Interviewer: The target is a DUF4440 domain-containing protein: MPEHNPAVEAAMELELALLTPKIRSSPERVGALLHPDFHEFGASGRHWSRAAIIASLAATTGQGPRPVAVSVMRGAQLAPDLVHLTYDTEYDGSRAHRSSLWRRIDGRWLLYFHQATPFSERAV

The starting binder is an antibody Fv: VH: QVQLVQSGAEVKKPGSSVKVSCKASGGTSTYYEIHWVRQAPGQGLEYLGYILLMYDFDNYNEKFKGRVTITADKSTSTAYMELSSLRSEDTAVYYCARSERRYDGKAFDYWGQGTMVTVSS VL: DVVMTQSPLSLPVTLGQPASISCRSSQSLLSSNGLSGLYWFQQRPGQSPRRLIYKISNRDSGVPDRFSGSGSGTDFTLKISRVEAEDVGVYYCMQRLGLQYTFGQGTKLEIK

Co-folded model of the target and the binder:
Amino acid sequence: MPEHNPAVEAAMELELALLTPKIRSSPERVGALLHPDFHEFGASGRHWSRAAIIASLAATTGQGPRPVAVSVMRGAQLAPDLVHLTYDTEYDGSRAHRSSLWRRIDGRWLLYFHQATPFSERAV
Amino acid sequence: QVQLVQSGAEVKKPGSSVKVSCKASGGTSTYYEIHWVRQAPGQGLEYLGYILLMYDFDNYNEKFKGRVTITADKSTSTAYMELSSLRSEDTAVYYCARSERRYDGKAFDYWGQGTMVTVSS
Amino acid sequence: DVVMTQSPLSLPVTLGQPASISCRSSQSLLSSNGLSGLYWFQQRPGQSPRRLIYKISNRDSGVPDRFSGSGSGTDFTLKISRVEAEDVGVYYCMQRLGLQYTFGQGTKLEIK
């Protein structure tokens, strides 16, 4: 039976929340989930600072992202204040492996680091 | 020792809106979530949505597509559920619920007393 | 658009006898999203609901050990090993998949 880990479940919920159009279109709500030192390597290979990713999401049209398919989400609590999540996404035919580090600061889980690695199915 | 107290019963006309409050005390106040559930007379429980107070993140049952709005006031530890464009089938007891423990995704430890909302012409 | 189906909807039982309530989901709890749960609630007559079971089989504090939950995938069961008079009420399952929560229709347990 799967182990019940509240910290991992909290991080998973917040990760899923960051994928919602409501959150992504709001700089205030995105900022509330990001660690002050947040940065990421995006699927294109771009290195995004916290400020750059917030501004980029705010510049998205009113439609926001289409639903993103999430699969194979796994988590581990590596320390009392550190959770590592991995999962896959798919949208518009694009697939990526994703890794997130969540840190707990003053009772809040904040996203500290994210990396996307694009991939495609290949023949053996 | 979490205690949830909801606002009193309401009688509303079709097409209007209702806003039900849920005041929480005790427990770990700023790190919890509030869920809203309703029960029509003689019927089962129906999930409406929730809010994560710490993150101002609200999420809803797809069936209510924009008729339900859940908000919170951190200074008073009070959550609100507003249902618009009321119909007779919205007549129900509305419950709020939360977890006693710090945020862990296991909500529904505590339930409010319920608020009867009657929609009649 | 998850549908949770409980059976039976009405469950008359003799005091001291076992009871079993089934809950079936239209979508597997084993889907690969990682964030999932299955809960059981009790609502006694005239009262607010009360959580009994979380994460399929974990009893809440203060819930008698005659209550047990089991199941996987799409099929789940709440069992009461010996029904007592205080167990009268309606029992609900609820599934969480990601950010979505869905209740079953409820099972009314009555003493014969």
């Amino acid at each position: 039976m799967p182990e019940h880990n509240p910290a991992v479940e909290a991080a998973m919920e917040l990760e899923l929340a960051l994928l919602t159009p409501k959150i992504r279109s709001s700089p205030e709500r995105v900022g509330a989930l990001l660690h002050p030192d947040f940065h990421e390597f995006g699927a294109s290979g771009r290195h995004w600072s916290r400020a750059a990713i917030i501004a980029s999401l705010a510049a998205t049209t009113g439609q926001g992202p289409r639903p993103v398919a999430v699969s194979v989400m796994r988590g581990a609590q590596l320390a009392p204040d550190l959770v590592h999540l991995t999962y896959d996404t798919e949208y518009d035919g694009s697939r990526a492996h994703r890794s997130s580090l969540w840190r707990r600061i003053d009772g809040r889980w904040l996203l500290y680091f994210h990396q996307a690695t694009p991939f495609s199915e290949r023949a053996v | 020792q979490v205690q949830l107290v909801q606002s009193g019963a309401e009688v509303k006309k079709p097409g209007s809106s209702v806003k039900v409050s849920c005041k929480a005390s005790g427990g770990t106040s700023t790190y919890y979530e509030i869920h809203w559930v309703r029960q029509a007379p003689g019927q089962g429980l129906e999930y409406l949505g929730y809010i994560l107070l710490m993150y101002d993140f609200d999420n809803y049952n797809e069936k209510f597509k924009g008729r339900v709005t859940i908000t919170a006031d951190k200074s008073t530890s009070t959550a609100y559920m507003e249902l618009s464009s009321l119909r007779s089938e919205d007549t129900a007891v509305y419950y709020c619920a939360r977890s006693e423990r710090r945020y862990d995704g296991k909500a529904f430890d505590y339930w409010g007393q319920g608020t009867m909302v009657t929609v009649s012409s | 658009d998850v549908v949770m189906t409980q059976s039976p909807l009405s469950l008359p039982v003799t005091l001291g006898q076992p009871a079993s309530i089934s809950c079936r989901s239209s979508q597997s709890l084993l889907s690969s999203n990682g964030l999932s749960g299955l809960y059981w609630f009790q609502q006694r007559p005239g009262q607010s609901p009360r959580r009994l079971i979380y994460k399929i089989s974990n009893r809440d504090s203060g819930v008698p050990d005659r209550f047990s939950g089991s199941g996987s995938g799409t099929d789940f069961t709440l069992k009461i090993s010996r029904v007592e008079a205080e167990d009268v009420g309606v029992y609900y399952c609820m599934q969480r998949l990601g950010l979505q929560y869905t209740f079953g229709q409820g099972t009314k347990l009555e003493i014969k």

What does the site look like?

Designer: It is mostly helical. On the target, acidic Glu9 and Glu13 lie among hydrophobic residues such as Met12, Leu14 and Leu16, while Lys22, Arg29 and Arg108 supply positive charge. Numbering runs sequentially along each chain rather than by an antibody scheme. Binder residues are marked heavy-chain or light-chain, and the rest are the target's. Every structure and effect here comes from a computed prediction, not a measurement.

Interviewer: Each variant is compared with the parent sequence, meaning the best design so far. Would you tag heavy-chain Tyr31Glu + heavy-chain Leu52Lys + light-chain Leu35Tyr as better, worse or a tie?

Designer: Far worse, by prediction. In the parent, heavy-chain Tyr31 grazes Gly107, heavy-chain Leu52 rests against Glu13, and light-chain Leu35 nestles among Glu9, Met12, Glu13 and Leu16. The variant cannot be placed reliably, so its contacts are unknown. Putting charge or bulk where the leucines fit may spoil the packing, but no single edit can be blamed.

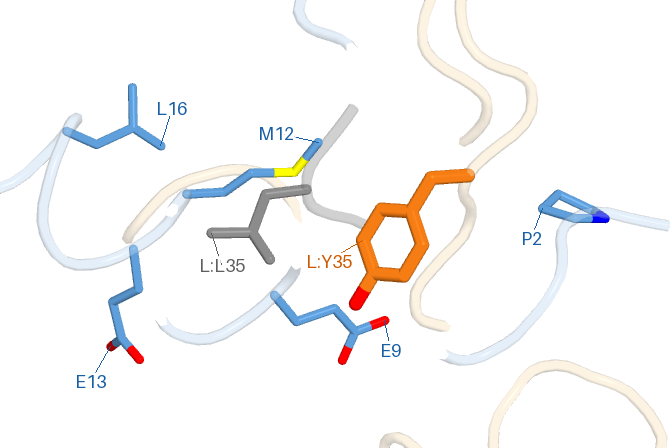
Light-chain Leu35Tyr is laid onto the parent's pose near Glu9, Met12, Glu13 and Leu16, with the old side chain gray, the new one orange and target residues blue. Throughout, dashed lines are the polar contacts of just the one model drawn; some don't hold up in repeat predictions, and the text doesn't count them.

Interviewer: How does heavy-chain Arg102Gln change affinity for the target?

Designer: It is predicted to raise it, and the edit joins the parent sequence. Neither side chain keeps a consistent hold on the target, so the contacts do not explain the gain.

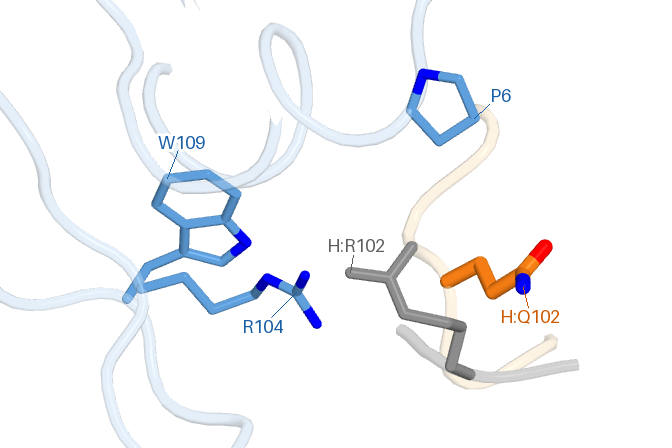
Heavy-chain Arg102Gln is shown with the target's Pro6, Arg104 and Trp109.

Interviewer: Rate heavy-chain Tyr103Asp: helps, hurts or neutral?

Designer: About neutral in the prediction, so it is not kept. Neither the tyrosine nor the aspartate engages the target consistently here.

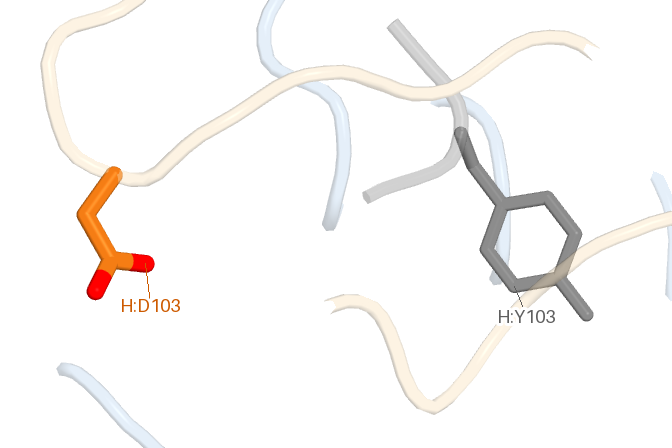
Heavy-chain Tyr103Asp is shown with the parent laid onto the new pose and no target residue near enough to draw.

Interviewer: Consider heavy-chain Asp56Tyr + light-chain Lys55Gln. Does it raise, lower or preserve binding?

Designer: It lowers predicted binding, and the parent stays. Heavy-chain Asp56 forms a salt bridge with Arg29, which the tyrosine only brushes. Light-chain Lys55 forms one with Glu9, whereas the glutamine offers a hydrogen bond and leans against His4. Neutral groups seem poor substitutes for these charge pairs, though the two edits' effects cannot be separated.

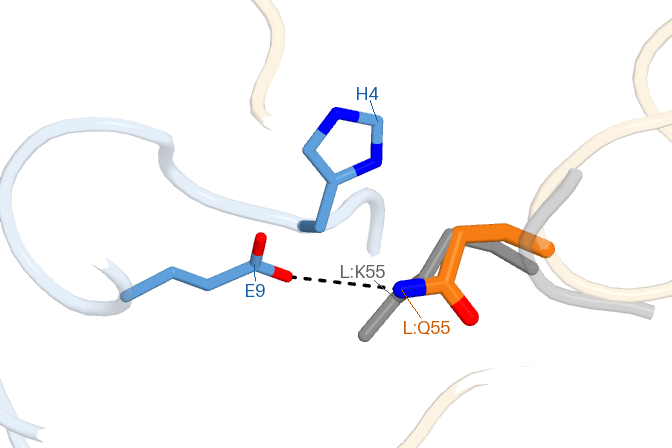
Light-chain Lys55Gln is shown with the target's His4 and Glu9.

Interviewer: Is light-chain Leu97Ile better, worse or a tie?

Designer: A computed tie, leaving the parent unchanged. Neither isomer makes a lasting contact with the target. Elsewhere, heavy-chain Phe57 settles against Thr20, without evident benefit.

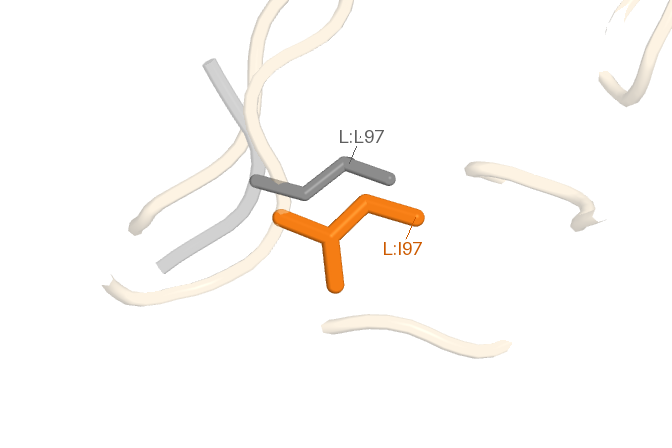
Light-chain Leu97Ile is shown with no target residue close enough to draw.

Interviewer: What do heavy-chain Leu53Pro + Gln102Arg + Tyr103Asp do to affinity?

Designer: They are expected to leave it about unchanged, and none is kept. Heavy-chain position 53 has no regular partner before or after. The other two positions gain partners: the arginine skims Pro6, and the aspartate forms a salt bridge with Arg104. Meanwhile, heavy-chain Asp58 loses a backbone hydrogen bond to Lys22. Gains and losses may cancel, so a new salt bridge need not mean a better design.

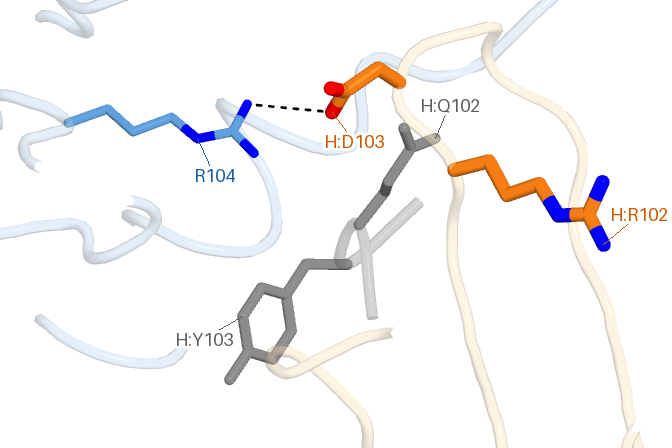
Heavy-chain Tyr103Asp + Gln102Arg are shown with Arg104, the parent laid onto the new pose.

Interviewer: Rate heavy-chain Asp56Tyr + heavy-chain Asp58Gln + light-chain Asn33Tyr: helps, hurts or neutral?

Designer: It hurts predicted binding badly. Both aspartates lose their salt bridges with Arg29, and heavy-chain Asp58 also gives up its salt bridge and backbone hydrogen bond with Lys22. The glutamine hydrogen-bonds to Arg29, which heavy-chain Tyr56 hardly reaches. Light-chain position 33 loses its faint contact with Val72 and Met73.

Elsewhere, heavy-chain Met54 loses its backbone hydrogen bond to Arg108, and light-chain Leu35 comes away from Leu16. Stripping negative charge from a loop that faces basic residues is a plausible cause, though the light-chain edit may contribute.

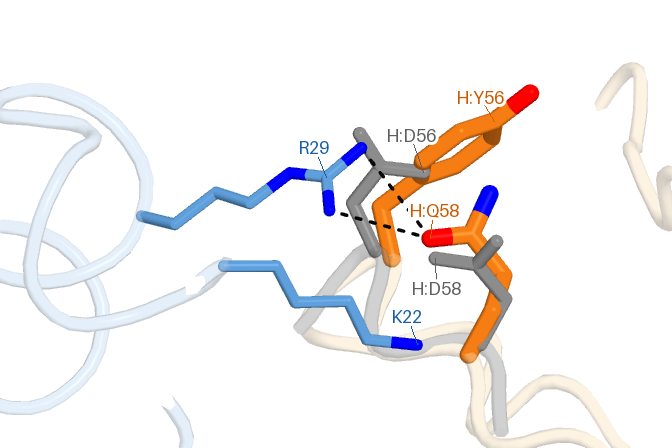
Heavy-chain Asp58Gln + Asp56Tyr are shown with the target's Lys22 and Arg29.

Interviewer: Consider heavy-chain Tyr103Asp + light-chain Asn33Gln + light-chain Arg96Ser. Is binding raised, lowered or preserved?

Designer: Sharply lowered, according to the prediction. In the parent, heavy-chain Tyr103 has no stable contact, light-chain Asn33 brushes Val72 and Met73, and light-chain Arg96 forms a salt bridge with Glu13. No trustworthy arrangement emerges for the variant. Since the heavy-chain edit is neutral alone, suspicion falls on the light-chain pair, particularly the removal of a positive partner for Glu13.

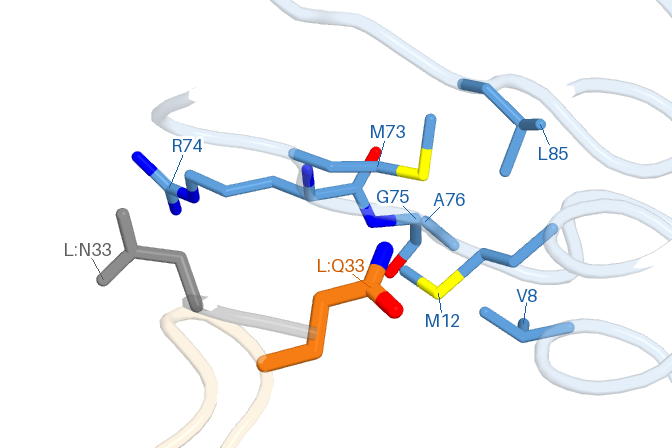
Light-chain Asn33Gln is laid onto the parent's pose, with target residues including Val8, Met12, Met73 and Arg74.

Interviewer: Tag heavy-chain Met54Gln + light-chain Asn33Ile + light-chain Gly34Val: better, worse or tie?

Designer: Worse, as modelled. The glutamine keeps the methionine's packing and backbone hydrogen bond with Arg108. Light-chain position 33 trades slight contact with Val72 and Met73 for slight contact with Val70, and the valine presses against Met12 and Met73, which glycine only grazes. Heavy-chain Arg101 gains a salt bridge with Glu13, while heavy-chain Asp58 loses its backbone hydrogen bond to Lys22. These contacts do not clearly explain the decline. Perhaps the light-chain loop needs backbone angles that glycine and asparagine adopt more easily than branched residues.

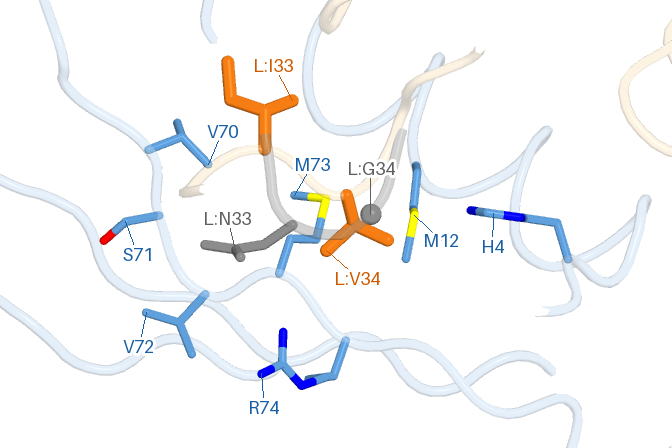
Light-chain Gly34Val + Asn33Ile are shown with target residues including Met12, Val70, Val72 and Met73.

Interviewer: How does heavy-chain Tyr50Asn change affinity?

Designer: It is predicted to lower it greatly, so the parent stands. The tyrosine hydrogen-bonds to Glu13, while the asparagine finds no dependable partner. Light-chain Ser32 gains contact with Ser71, which does not compensate. Because this edit comes alone, the loss can be assigned to it. Asparagine can also donate a hydrogen bond, but it probably lacks the reach that the ring gives tyrosine's hydroxyl.

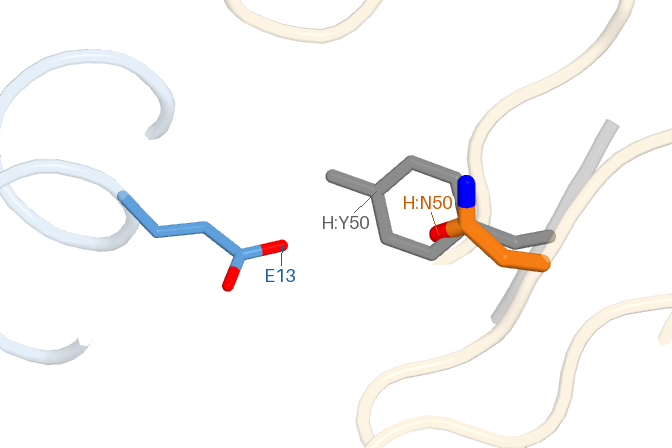
Heavy-chain Tyr50Asn is shown with the target's Glu13.

Interviewer: Do heavy-chain Met54Glu + Tyr103Asp + Asp104Ser help, hurt or make no difference?

Designer: They help predicted binding, and all three enter the parent sequence. The glutamate gives up the methionine's contacts with Arg108. Unlike the tyrosine, heavy-chain Asp103 forms a salt bridge with Arg104, and it both lies against and hydrogen-bonds to Trp109. The serine just reaches Pro6, where the old aspartate has no firm contact. Heavy-chain Asp56 adds a backbone hydrogen bond to Arg29, and heavy-chain Gln102 bonds to the backbone of Ala10, although heavy-chain Arg101 now sits near the similarly charged Arg104.

Heavy-chain Tyr103Asp is neutral alone, so the credit belongs to the combination. Removing the neighbouring negative charge may help the new aspartate settle into place.

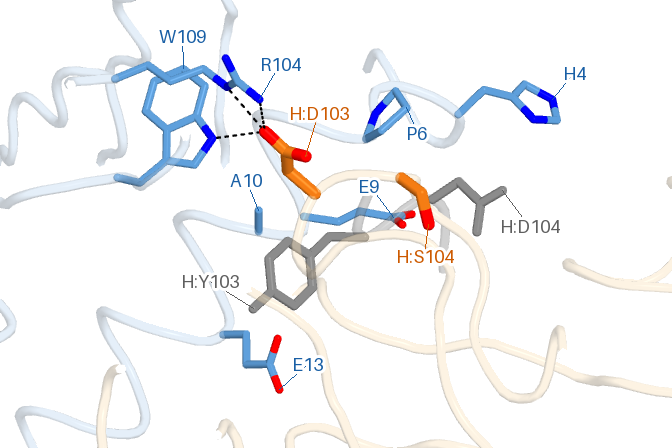
Heavy-chain Tyr103Asp + Asp104Ser are shown with target residues including Pro6, Ala10, Arg104 and Trp109.

Interviewer: Consider heavy-chain Gln102Thr + Asp103Glu + Ser104Thr. Does it raise, lower or preserve binding?

Designer: It lowers computed binding steeply. The parent's glutamine hydrogen-bonds to Glu13 and the Ala10 backbone and rests against Ala10 and Leu14, while its aspartate holds Arg104 and Trp109. Their replacements merely skim Pro6, as heavy-chain position 104 does before and after. Heavy-chain Tyr31 gains contact with Ala10, and heavy-chain Arg101 leaves Arg104 to pair with Glu13, but that is not enough. The edits look chemically mild, which suggests that length and branching matter in this loop.

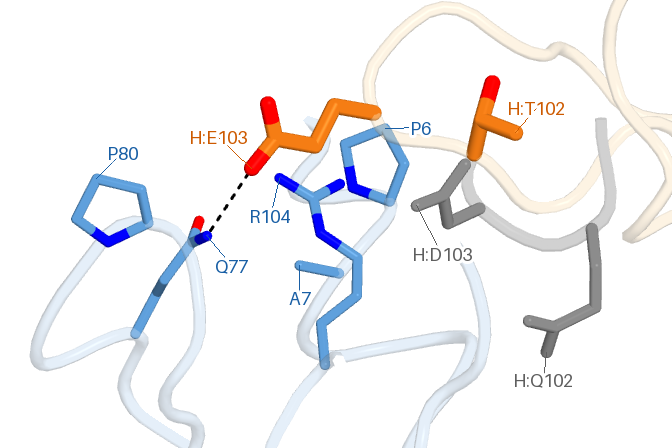
Heavy-chain Asp103Glu + Gln102Thr are shown with target residues including Pro6, Ala7 and Arg104, the parent laid onto the new pose.

Interviewer: Is heavy-chain Phe57Leu + light-chain Leu35Lys + light-chain Lys55Tyr better, worse or a tie?

Designer: Far worse in the prediction. Heavy-chain Phe57 lies against Ala17 and Ile23, whereas the leucine meets Glu13 and Ala17. Light-chain position 35 loses its packing with Glu9, Met12 and Glu13, and light-chain position 55 loses its salt bridge with Glu9.

The binder also shifts. Heavy-chain Tyr55, Asp56 and Asp58 lose contacts with Trp109, Arg29 and Lys22, respectively. New interactions, including salt bridges from heavy-chain Asp56 to Lys22 and heavy-chain Arg101 to Glu13, do not rescue it. Together, the edits probably unseat the binder from the helix.

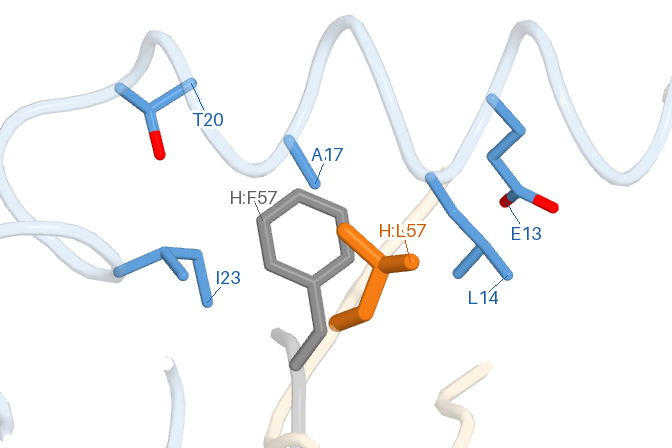
Heavy-chain Phe57Leu is shown with the target's Glu13, Leu14, Ala17, Thr20 and Ile23.

Interviewer: How does heavy-chain Gln102Arg + light-chain Leu97Ile change affinity?

Designer: It is predicted to raise it, and both edits are kept. The arginine exchanges the glutamine's contacts with Ala10, Glu13 and Leu14 for a salt bridge with Glu13. Light-chain position 97 still has no regular partner. Heavy-chain Tyr31 now meets Trp109, and heavy-chain Glu33 no longer crowds Glu13 with negative charge. The arginine is the likelier contributor, since the isoleucine alone ties in an earlier parent. Yet glutamine beats arginine in the starting design, so the preference seems to depend on the surrounding residues.

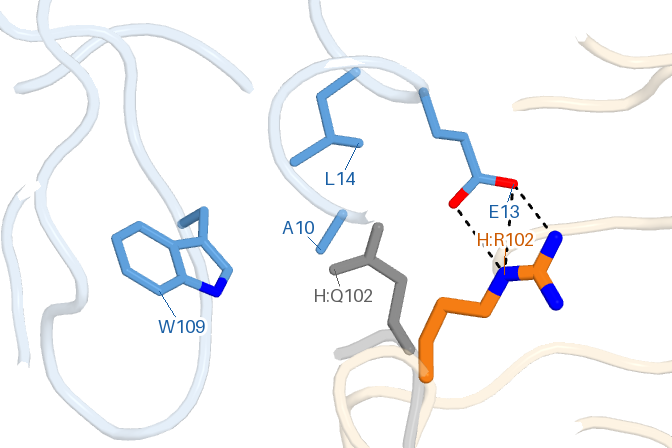
Heavy-chain Gln102Arg is shown with the target's Ala10, Glu13, Leu14 and Trp109.

Interviewer: Which design ranks best overall?

Designer: That one, which is predicted to be far better than the start and has a confidently modelled interface. It carries heavy-chain Met54Glu + Tyr103Asp + Asp104Ser and light-chain Leu97Ile, with heavy-chain position 102 back at arginine. Its sequence is: VH: QVQLVQSGAEVKKPGSSVKVSCKASGGTSTYYEIHWVRQAPGQGLEYLGYILLEYDFDNYNEKFKGRVTITADKSTSTAYMELSSLRSEDTAVYYCARSERRDSGKAFDYWGQGTMVTVSS VL: DVVMTQSPLSLPVTLGQPASISCRSSQSLLSSNGLSGLYWFQQRPGQSPRRLIYKISNRDSGVPDRFSGSGSGTDFTLKISRVEAEDVGVYYCMQRIGLQYTFGQGTKLEIK

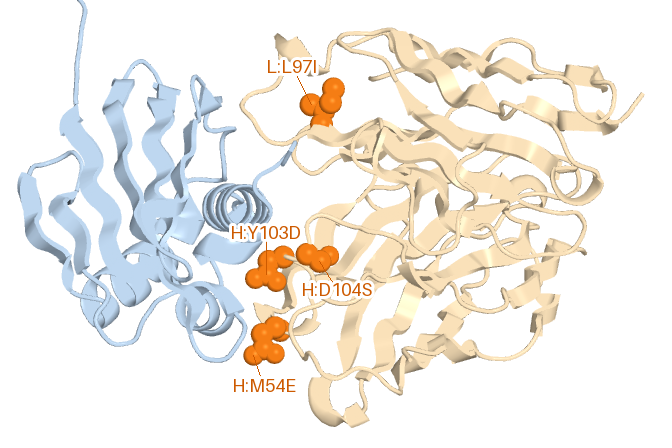
The whole final complex is shown with the target pale blue, the binder pale orange and side chains that differ from the start as orange spheres.

Interviewer: What does this target want from a binder?

Designer: The predictions favor surrounding Glu13 with a hydrogen bond from heavy-chain Tyr50, positive charge from heavy-chain Arg102 and light-chain Arg96, and packing from heavy-chain Leu52 and light-chain Leu35 and Leu99. That tyrosine has the clearest individual evidence.

They also favor matching charges across the site: light-chain Lys55 with Glu9, and heavy-chain Asp56, Asp58 and Asp103 with Arg29, Lys22 and Arg104, respectively. In the final model, heavy-chain Glu54 pairs with Arg108 too. Aromatic rings cover the hydrophobic patches, with heavy-chain Tyr31 on Trp109, heavy-chain Tyr55 on Leu14 and Leu33, and heavy-chain Phe57 on Ala17 and Ile23.

They disfavor shortening heavy-chain Tyr50 to asparagine. Judging from combined edits, they also disfavor neutralizing the partners of Glu9, Glu13, Lys22 and Arg29, adding bulk or charge at light-chain positions 33 to 35, and assuming that similar side chains are interchangeable at heavy-chain positions 102 to 104.